# Nanobody design against a bacterial DUF4258 domain-containing protein

Target: MPKAAVNASIPPAAGANAARYVTIIYTKHALEMLAQRKLKKELADECAKNPDKILPAREDKKIYLKNFGKNYLKLIISEEEKQLVVVTLYWLAKKRSEK

Starting nanobody, numbered sequentially: QVQLVESGGGLVQAGGTLKLSCAASGSISSMNIVAWYRQAPGKQRELVASIAYNGYTIYADSVKGRFTISKDNAENTLYLRMNSLKPEDTAVYYCKAYDVSPYYTPRYWGQGTQVTVSS

In silico complex, binder last:
Amino acid sequence: MPKAAVNASIPPAAGANAARYVTIIYTKHALEMLAQRKLKKELADECAKNPDKILPAREDKKIYLKNFGKNYLKLIISEEEKQLVVVTLYWLAKKRSEK
Amino acid sequence: QVQLVESGGGLVQAGGTLKLSCAASGSISSMNIVAWYRQAPGKQRELVASIAYNGYTIYADSVKGRFTISKDNAENTLYLRMNSLKPEDTAVYYCKAYDVSPYYTPRYWGQGTQVTVSS
């Protein structure tokens, strides 16, 4: 399947905790960034559900990263009970020294 | 700064209805998420329902179909209508509001209102 068209129902439905009641909510700022940065919401949803890496960030937030080939997608997430709140997001270019 | 005050709790028989209110001192229309939580004796506080600034709602499985969260931006008030109440719904109910930003997430809690459902 093409990366941009991947249906999230297959990989997370294989039994990951990500298939549970985690709801993804976008702040007003994050929705503006989707439009401004020409980001498809489907890719942001996929990153939130199935990140490749989760790193700590300021103020108890997390960085969710997912490799979409040419670039990583980076989400700043506030983890609330049964909710993932996407605060902001942007493409992160891969450097030659990175995997 | 937002202050939250819950009201509408009380004693009700199983099968009954209550409507909780949460009055805010500041604008709740600017808050990204407003929610109701509850805590029964000896248990951890749990999410009951939440509503995002764009109207998207979430309910705990245990209350789906019985409880309805709503807000009135003009009155700066969050509501929880509770139908078909069960003894298991007995808890202190808390209102929560938060504004999520890249830099900080101030979280505001009310003092709670007691709901007691007798069998």

All structures and outcomes here are computed, with each swap judged from a predicted interface rather than measured.

## Ser30Asp, Tyr53Trp, Pro106Arg

Aspartate in place of Ser30, tryptophan in place of Tyr53 and arginine in place of Pro106 give a large predicted improvement on the starting binder, and this mutant becomes the baseline. In CDR2, Trp53 still lies against target Thr27, Lys28 and Leu31, and adds a hydrogen bond to the backbone of target Tyr26. Binder positions 30 and 106 make no lasting contact before or after. Tryptophan is a plausible contributor, but the swaps are not separated here.

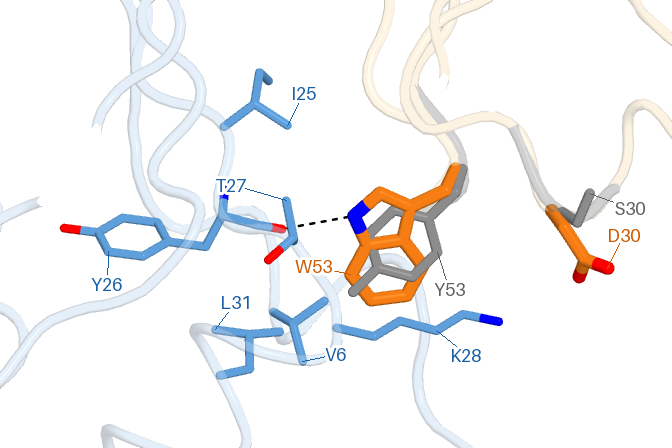
Tryptophan in place of Tyr53 and aspartate in place of Ser30, with target Tyr26, Thr27, Lys28 and Leu31; old side chains are gray, new ones orange and target residues blue. Dashes in these pictures mark polar contacts in a single prediction; the text follows the consensus of the predictions, so the two can differ.

## Tyr104Ser

With serine in place of Tyr104 in CDR3, the binder is predicted to underperform the baseline. Tyrosine hydrogen-bonds through its backbone to target Lys61, whereas serine only grazes that residue and target Glu59. Binder Arg107 also loses its salt bridge to target Asp60.

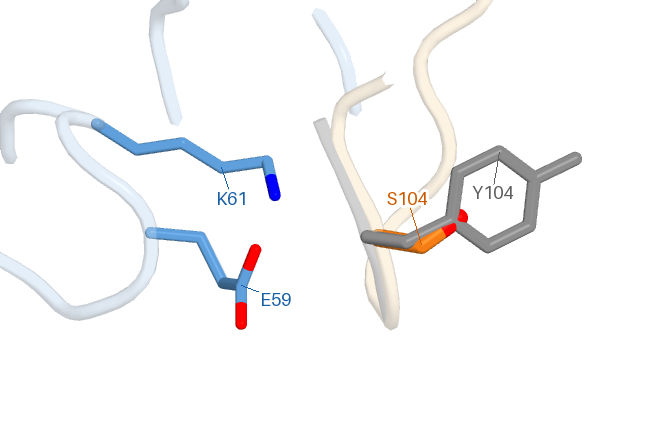
Serine in place of Tyr104, with target Glu59 and Lys61.

## Tyr104Glu

With glutamate in place of Tyr104, the modelled complex is less stable. Glutamate could in principle pair with target Lys61, but hardly reaches it. The backbone bond goes, as do the bonds from binder Thr105 and Arg107 to target Glu59 and Asp60, suggesting a disturbed loop.

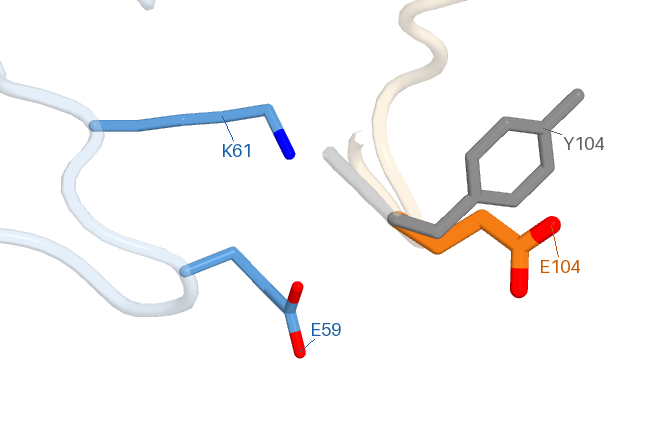
Glutamate in place of Tyr104, with target Glu59 and Lys61.

## Tyr103Asn

Asparagine in place of Tyr103 is expected to leave binding about as is. Either CDR3 residue only brushes target Glu59 and Lys61, so this ring seems dispensable. The baseline keeps tyrosine.

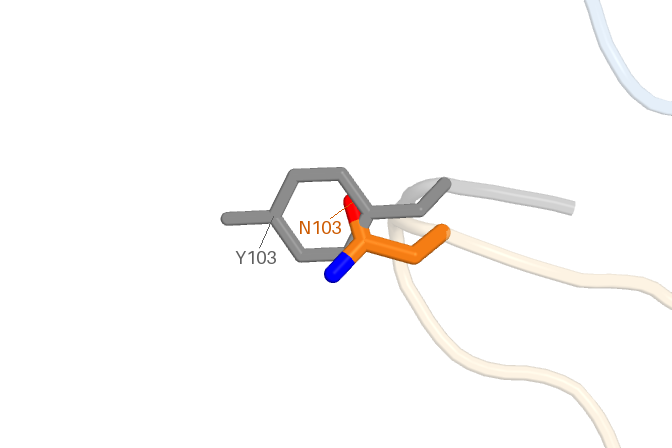
Asparagine in place of Tyr103, with no target residue close enough to draw.

## Asn32Gly, Ala52Tyr, Val100Ala

Glycine in place of Asn32, tyrosine in place of Ala52 and alanine in place of Val100 give a large predicted regression. The binder shifts on the target. Its Tyr52 keeps contact with target Ile25 and gains a hydrogen bond to target Gln83, but its Tyr56 leaves target Thr23 and Ile25. Ala100 largely loses valine's hydrophobic contact with target Val87, and Gly32 loses a faint one with target Thr27. No single swap can be blamed.

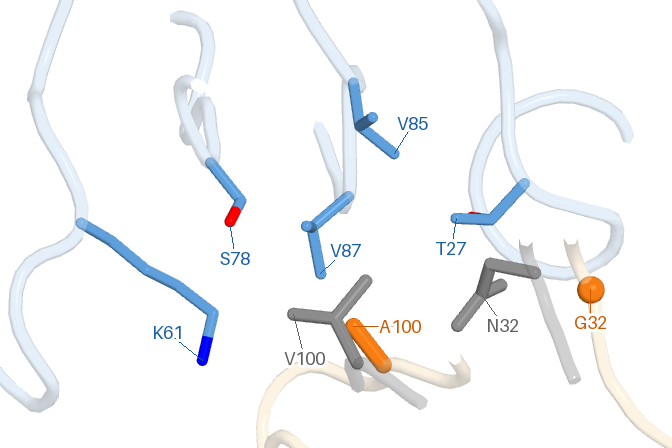
Alanine in place of Val100 and glycine in place of Asn32, with target Thr27 and Val87.

## Ser50Glu

With glutamate in place of Ser50 in CDR2, the binder is expected to fall behind the baseline. Both residues hydrogen-bond to target Gln83, but binder Ala52 and Ile58 lose their packing against target Ile25 and Gln83, respectively. The longer, charged side chain may fit this spot poorly.

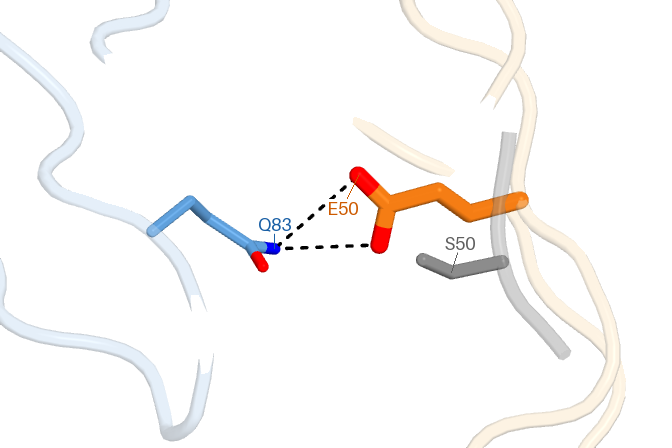
Glutamate in place of Ser50, with target Gln83.

## Asn54Trp

With tryptophan in place of Asn54 in CDR2, the predicted complex is about equally stable. Asparagine only skims target Val6, while tryptophan rests on target Ala5 and Ile25. Binder Tyr56 loses Ile25, however, so one contact may simply replace another. The swap is not kept.

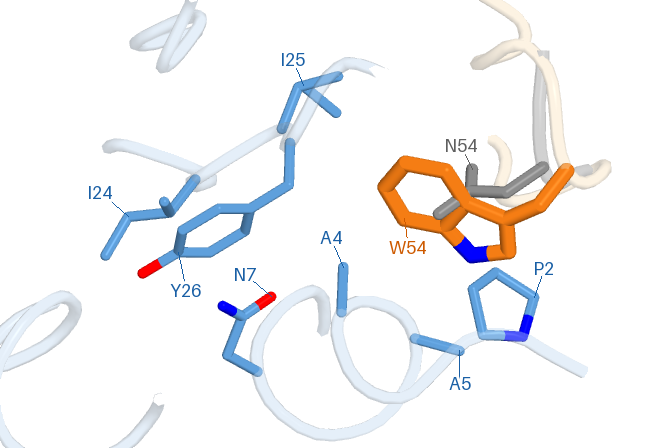
Tryptophan in place of Asn54, with target Ala5 and Ile25.

## Pro102Ser, Tyr103Phe, Arg107Asn

Serine in place of Pro102, phenylalanine in place of Tyr103 and asparagine in place of Arg107 are together expected to weaken binding. Serine gives up proline's packing against target His29 and Val87, and neutral asparagine cannot maintain arginine's salt bridges to target Asp60 and Glu80. Binder position 103 stays peripheral. Either loss could matter.

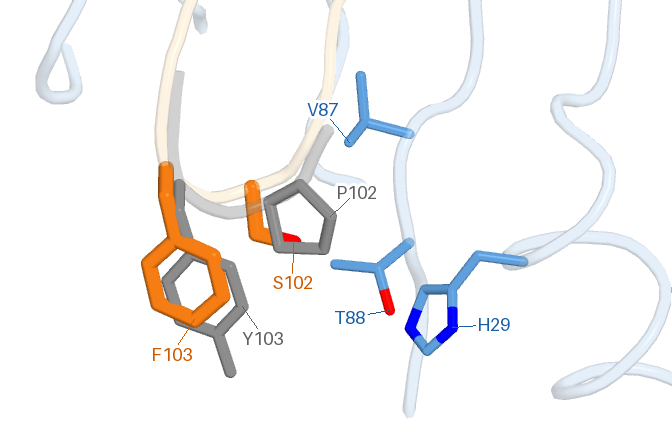
Serine in place of Pro102 and phenylalanine in place of Tyr103, with target His29, Val87 and Thr88.

## Arg107Ile

Isoleucine in place of Arg107 gives a large predicted regression from the baseline. The salt bridges to target Asp60 and Glu80 disappear, and the binder changes position. This acidic patch appears to need a long, positive side chain from CDR3, consistent with the asparagine mutant.

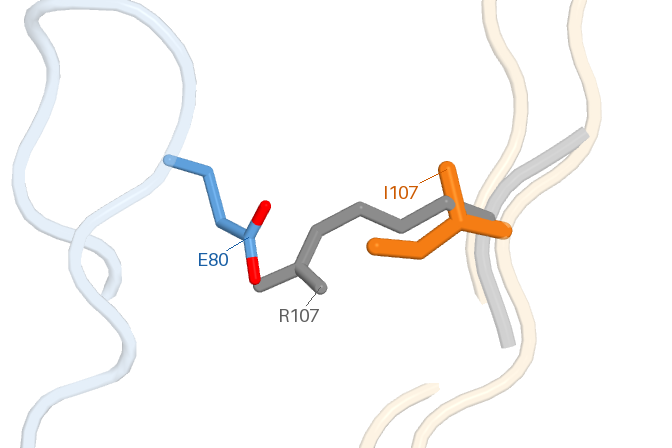
Isoleucine in place of Arg107, with target Glu80.

## Trp53Phe

With phenylalanine in place of Trp53, the binder is predicted to underperform the baseline. The ring still covers target Thr27, Lys28 and Leu31, but lacks the indole NH to donate a hydrogen bond to the backbone of target Tyr26. The original tyrosine also missed this bond, which suggests it is part of tryptophan's advantage.

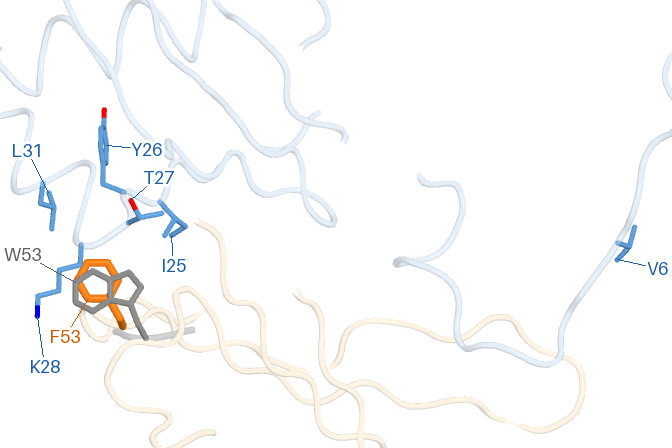
Phenylalanine in place of Trp53, with target Tyr26, Thr27, Lys28 and Leu31.

## Tyr98Leu

With leucine in place of Tyr98 in CDR3, the modelled complex is more stable, and this mutant becomes the baseline. Leucine retains the packing against target Glu80 and Val85 but drops the hydrogen bond to target Ser78. Binder Arg107 takes up that bond and settles against Glu80, perhaps because the smaller neighbor leaves it room.

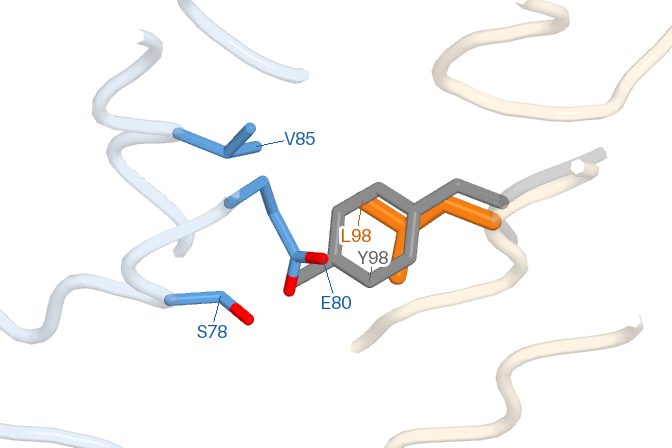
Leucine in place of Tyr98, with target Ser78, Glu80 and Val85.

## Tyr104Val

Valine in place of Tyr104 is expected to weaken binding. The backbone bond to target Lys61 survives, so the contacts do not explain the result.

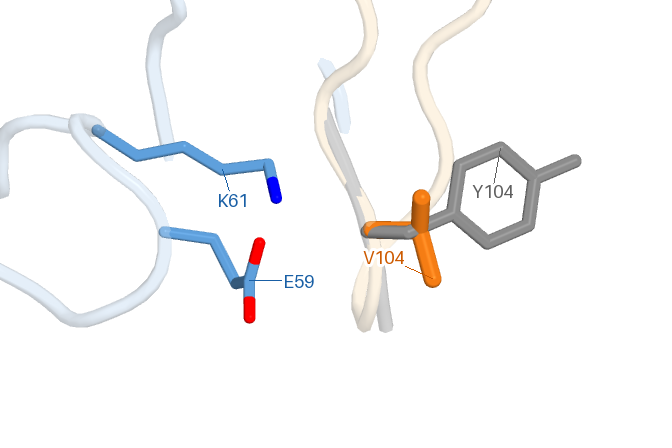
Valine in place of Tyr104, with target Glu59 and Lys61.

## Thr57Gln

Glutamine in place of Thr57 brings essentially no predicted change from the baseline. Neither CDR2 residue engages the target consistently, and threonine stays.

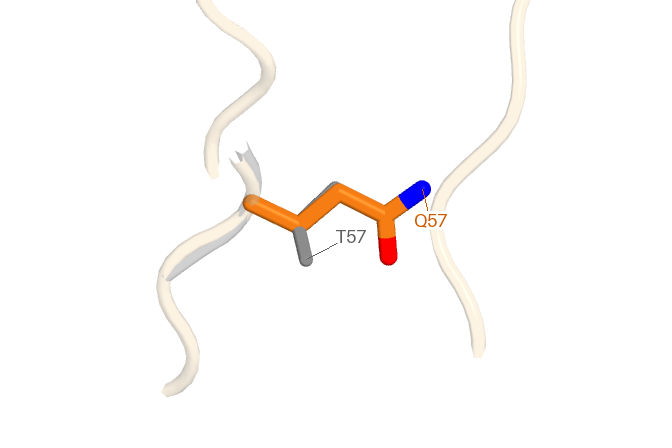
Glutamine in place of Thr57, with no target residue close enough to draw.

## Leu98His

With histidine in place of Leu98, the binder is predicted to perform like the baseline, which keeps leucine. Histidine preserves the packing against target Glu80 and Val85 and adds hydrogen bonds to target Ser78 and Glu80. Both residues are smaller than tyrosine, so size may matter more here than polarity.

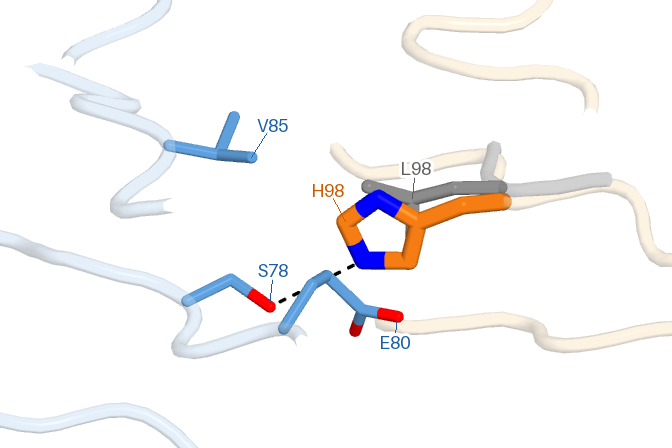
Histidine in place of Leu98, with target Ser78, Glu80 and Val85.

## Ile58Tyr, Val100Pro, Thr105Ile

With tyrosine in place of Ile58, proline in place of Val100 and isoleucine in place of Thr105, the computed complex is far less stable. Binder position 58 loses target Thr23 and Gln83, and position 100 loses target Val87. Ile105, lacking a hydroxyl, leans on target Lys61 without threonine's hydrogen bonds to it and to the backbone of target Glu59. The damage spans CDR2 and CDR3 and cannot be assigned to one swap.

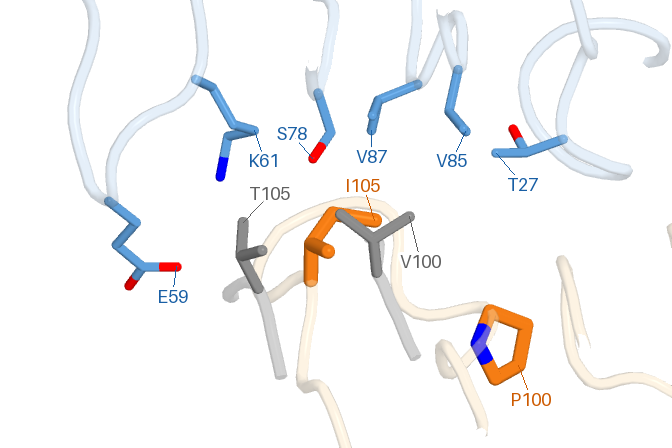
Isoleucine in place of Thr105 and proline in place of Val100, with target Glu59, Lys61 and Val87.

## Tyr104Phe

Phenylalanine in place of Tyr104 is expected to leave binding about as is, and tyrosine stays. The backbone bond to target Lys61 persists. Since serine, glutamate and valine all fare worse, the aromatic ring seems to matter more than the hydroxyl, possibly by shaping the loop.

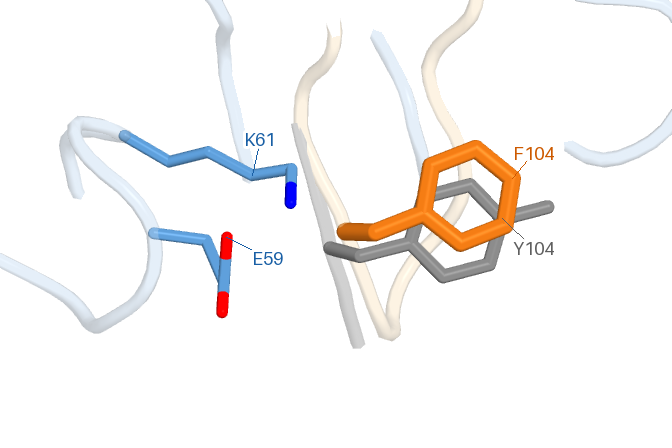
Phenylalanine in place of Tyr104, with target Glu59 and Lys61.

## Tyr56Val

Valine in place of Tyr56 in CDR2 gives a predicted improvement and is carried into the baseline. Valine keeps the hydrophobic contact with target Ile25 but leaves target Thr23, while binder framework residue Leu47 moves from target Gln83 to Glu81 and Lys82. A compact side chain may let the binder seat better, though the contacts alone do not establish this.

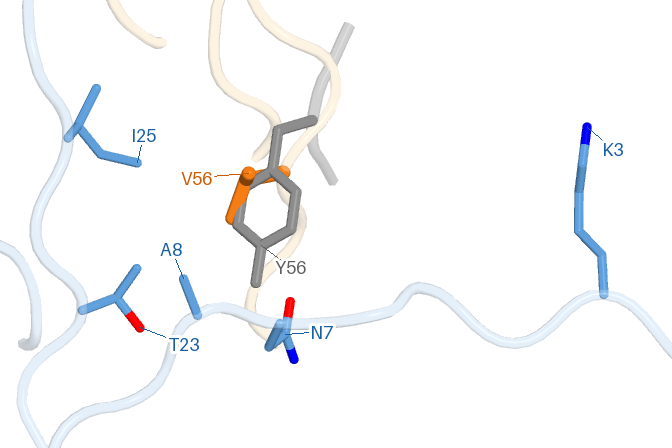
Valine in place of Tyr56, with target Thr23 and Ile25.

## Val56Ile, Ser101Tyr, Tyr104Arg

With isoleucine in place of Val56, tyrosine in place of Ser101 and arginine in place of Tyr104, the binder is expected to trail the baseline. Ile56 still meets target Ile25, and Tyr101 keeps the backbone bond to target Lys61. Arg104 loses its own bond to Lys61, and binder Thr105 and Arg107 lose their hold on target Glu59 and Asp60. This resembles glutamate at 104, although arginine is not tested alone.

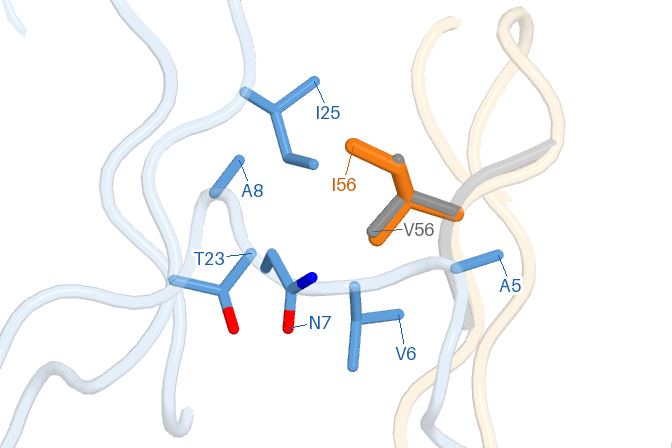
Isoleucine in place of Val56, with target Thr23 and Ile25.

## Ser101Tyr

With only tyrosine in place of Ser101 in CDR3, the predicted complex is less stable. The backbone bond to target Lys61 remains, but binder Thr105 no longer rests against target Glu59. The bulky ring may distort the loop, and could also contribute to the previous result.

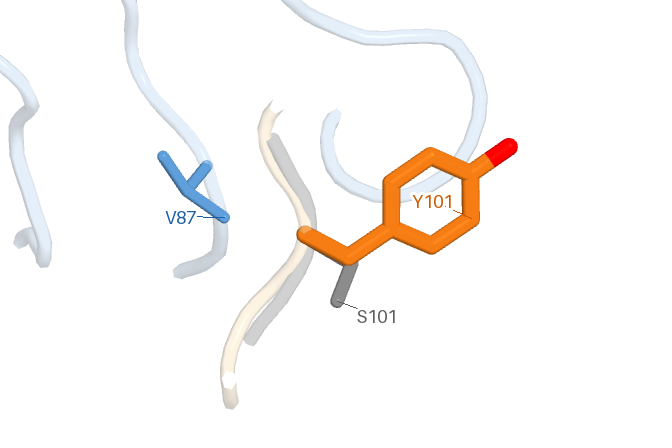
Tyrosine in place of Ser101, with target Val87.

## What the target wants from a binder

The best design carries Asp30, Trp53, Val56, Leu98 and Arg106. It has a confidently modelled interface and is predicted to bind far better than the start.

Final nanobody: QVQLVESGGGLVQAGGTLKLSCAASGSISDMNIVAWYRQAPGKQRELVASIAWNGVTIYADSVKGRFTISKDNAENTLYLRMNSLKPEDTAVYYCKALDVSPYYTRRYWGQGTQVTVSS

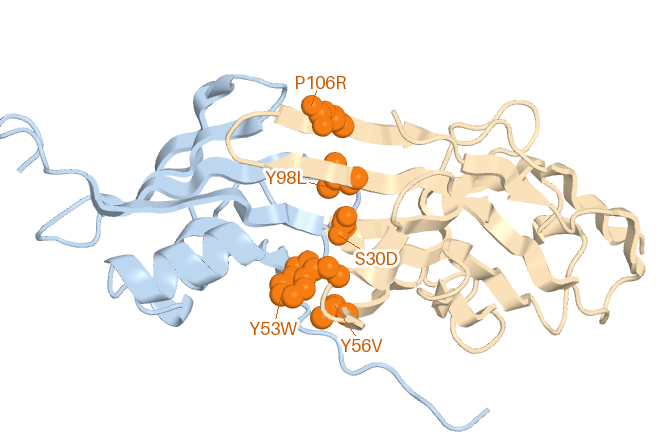
The final complex, with the target pale blue, the binder pale orange and side chains that differ from the start as orange spheres.

In CDR2, the predictions favor tryptophan at 53, covering target Thr27, Lys28 and Leu31 while bonding to the backbone of target Tyr26. They prefer valine to tyrosine at 56, against target Ile25, and serine to glutamate at 50, beside target Gln83.

In CDR3, they favor arginine at 107 for target Asp60 and Glu80, the latter also paired with binder Lys96. Binder position 98 suits a medium-sized leucine or histidine. Along target Lys61, the binder does best with a small serine at 101 and an aromatic ring at 104.

Binder Ile58, Val100, Pro102 and Thr105 are worth keeping for their contacts, though they are changed only in combinations. Binder positions 54, 57 and 103 tolerate the single swaps tried. The predictions argue against removing the charge at 107, losing the ring at 104, or adding bulk at 50 or 101.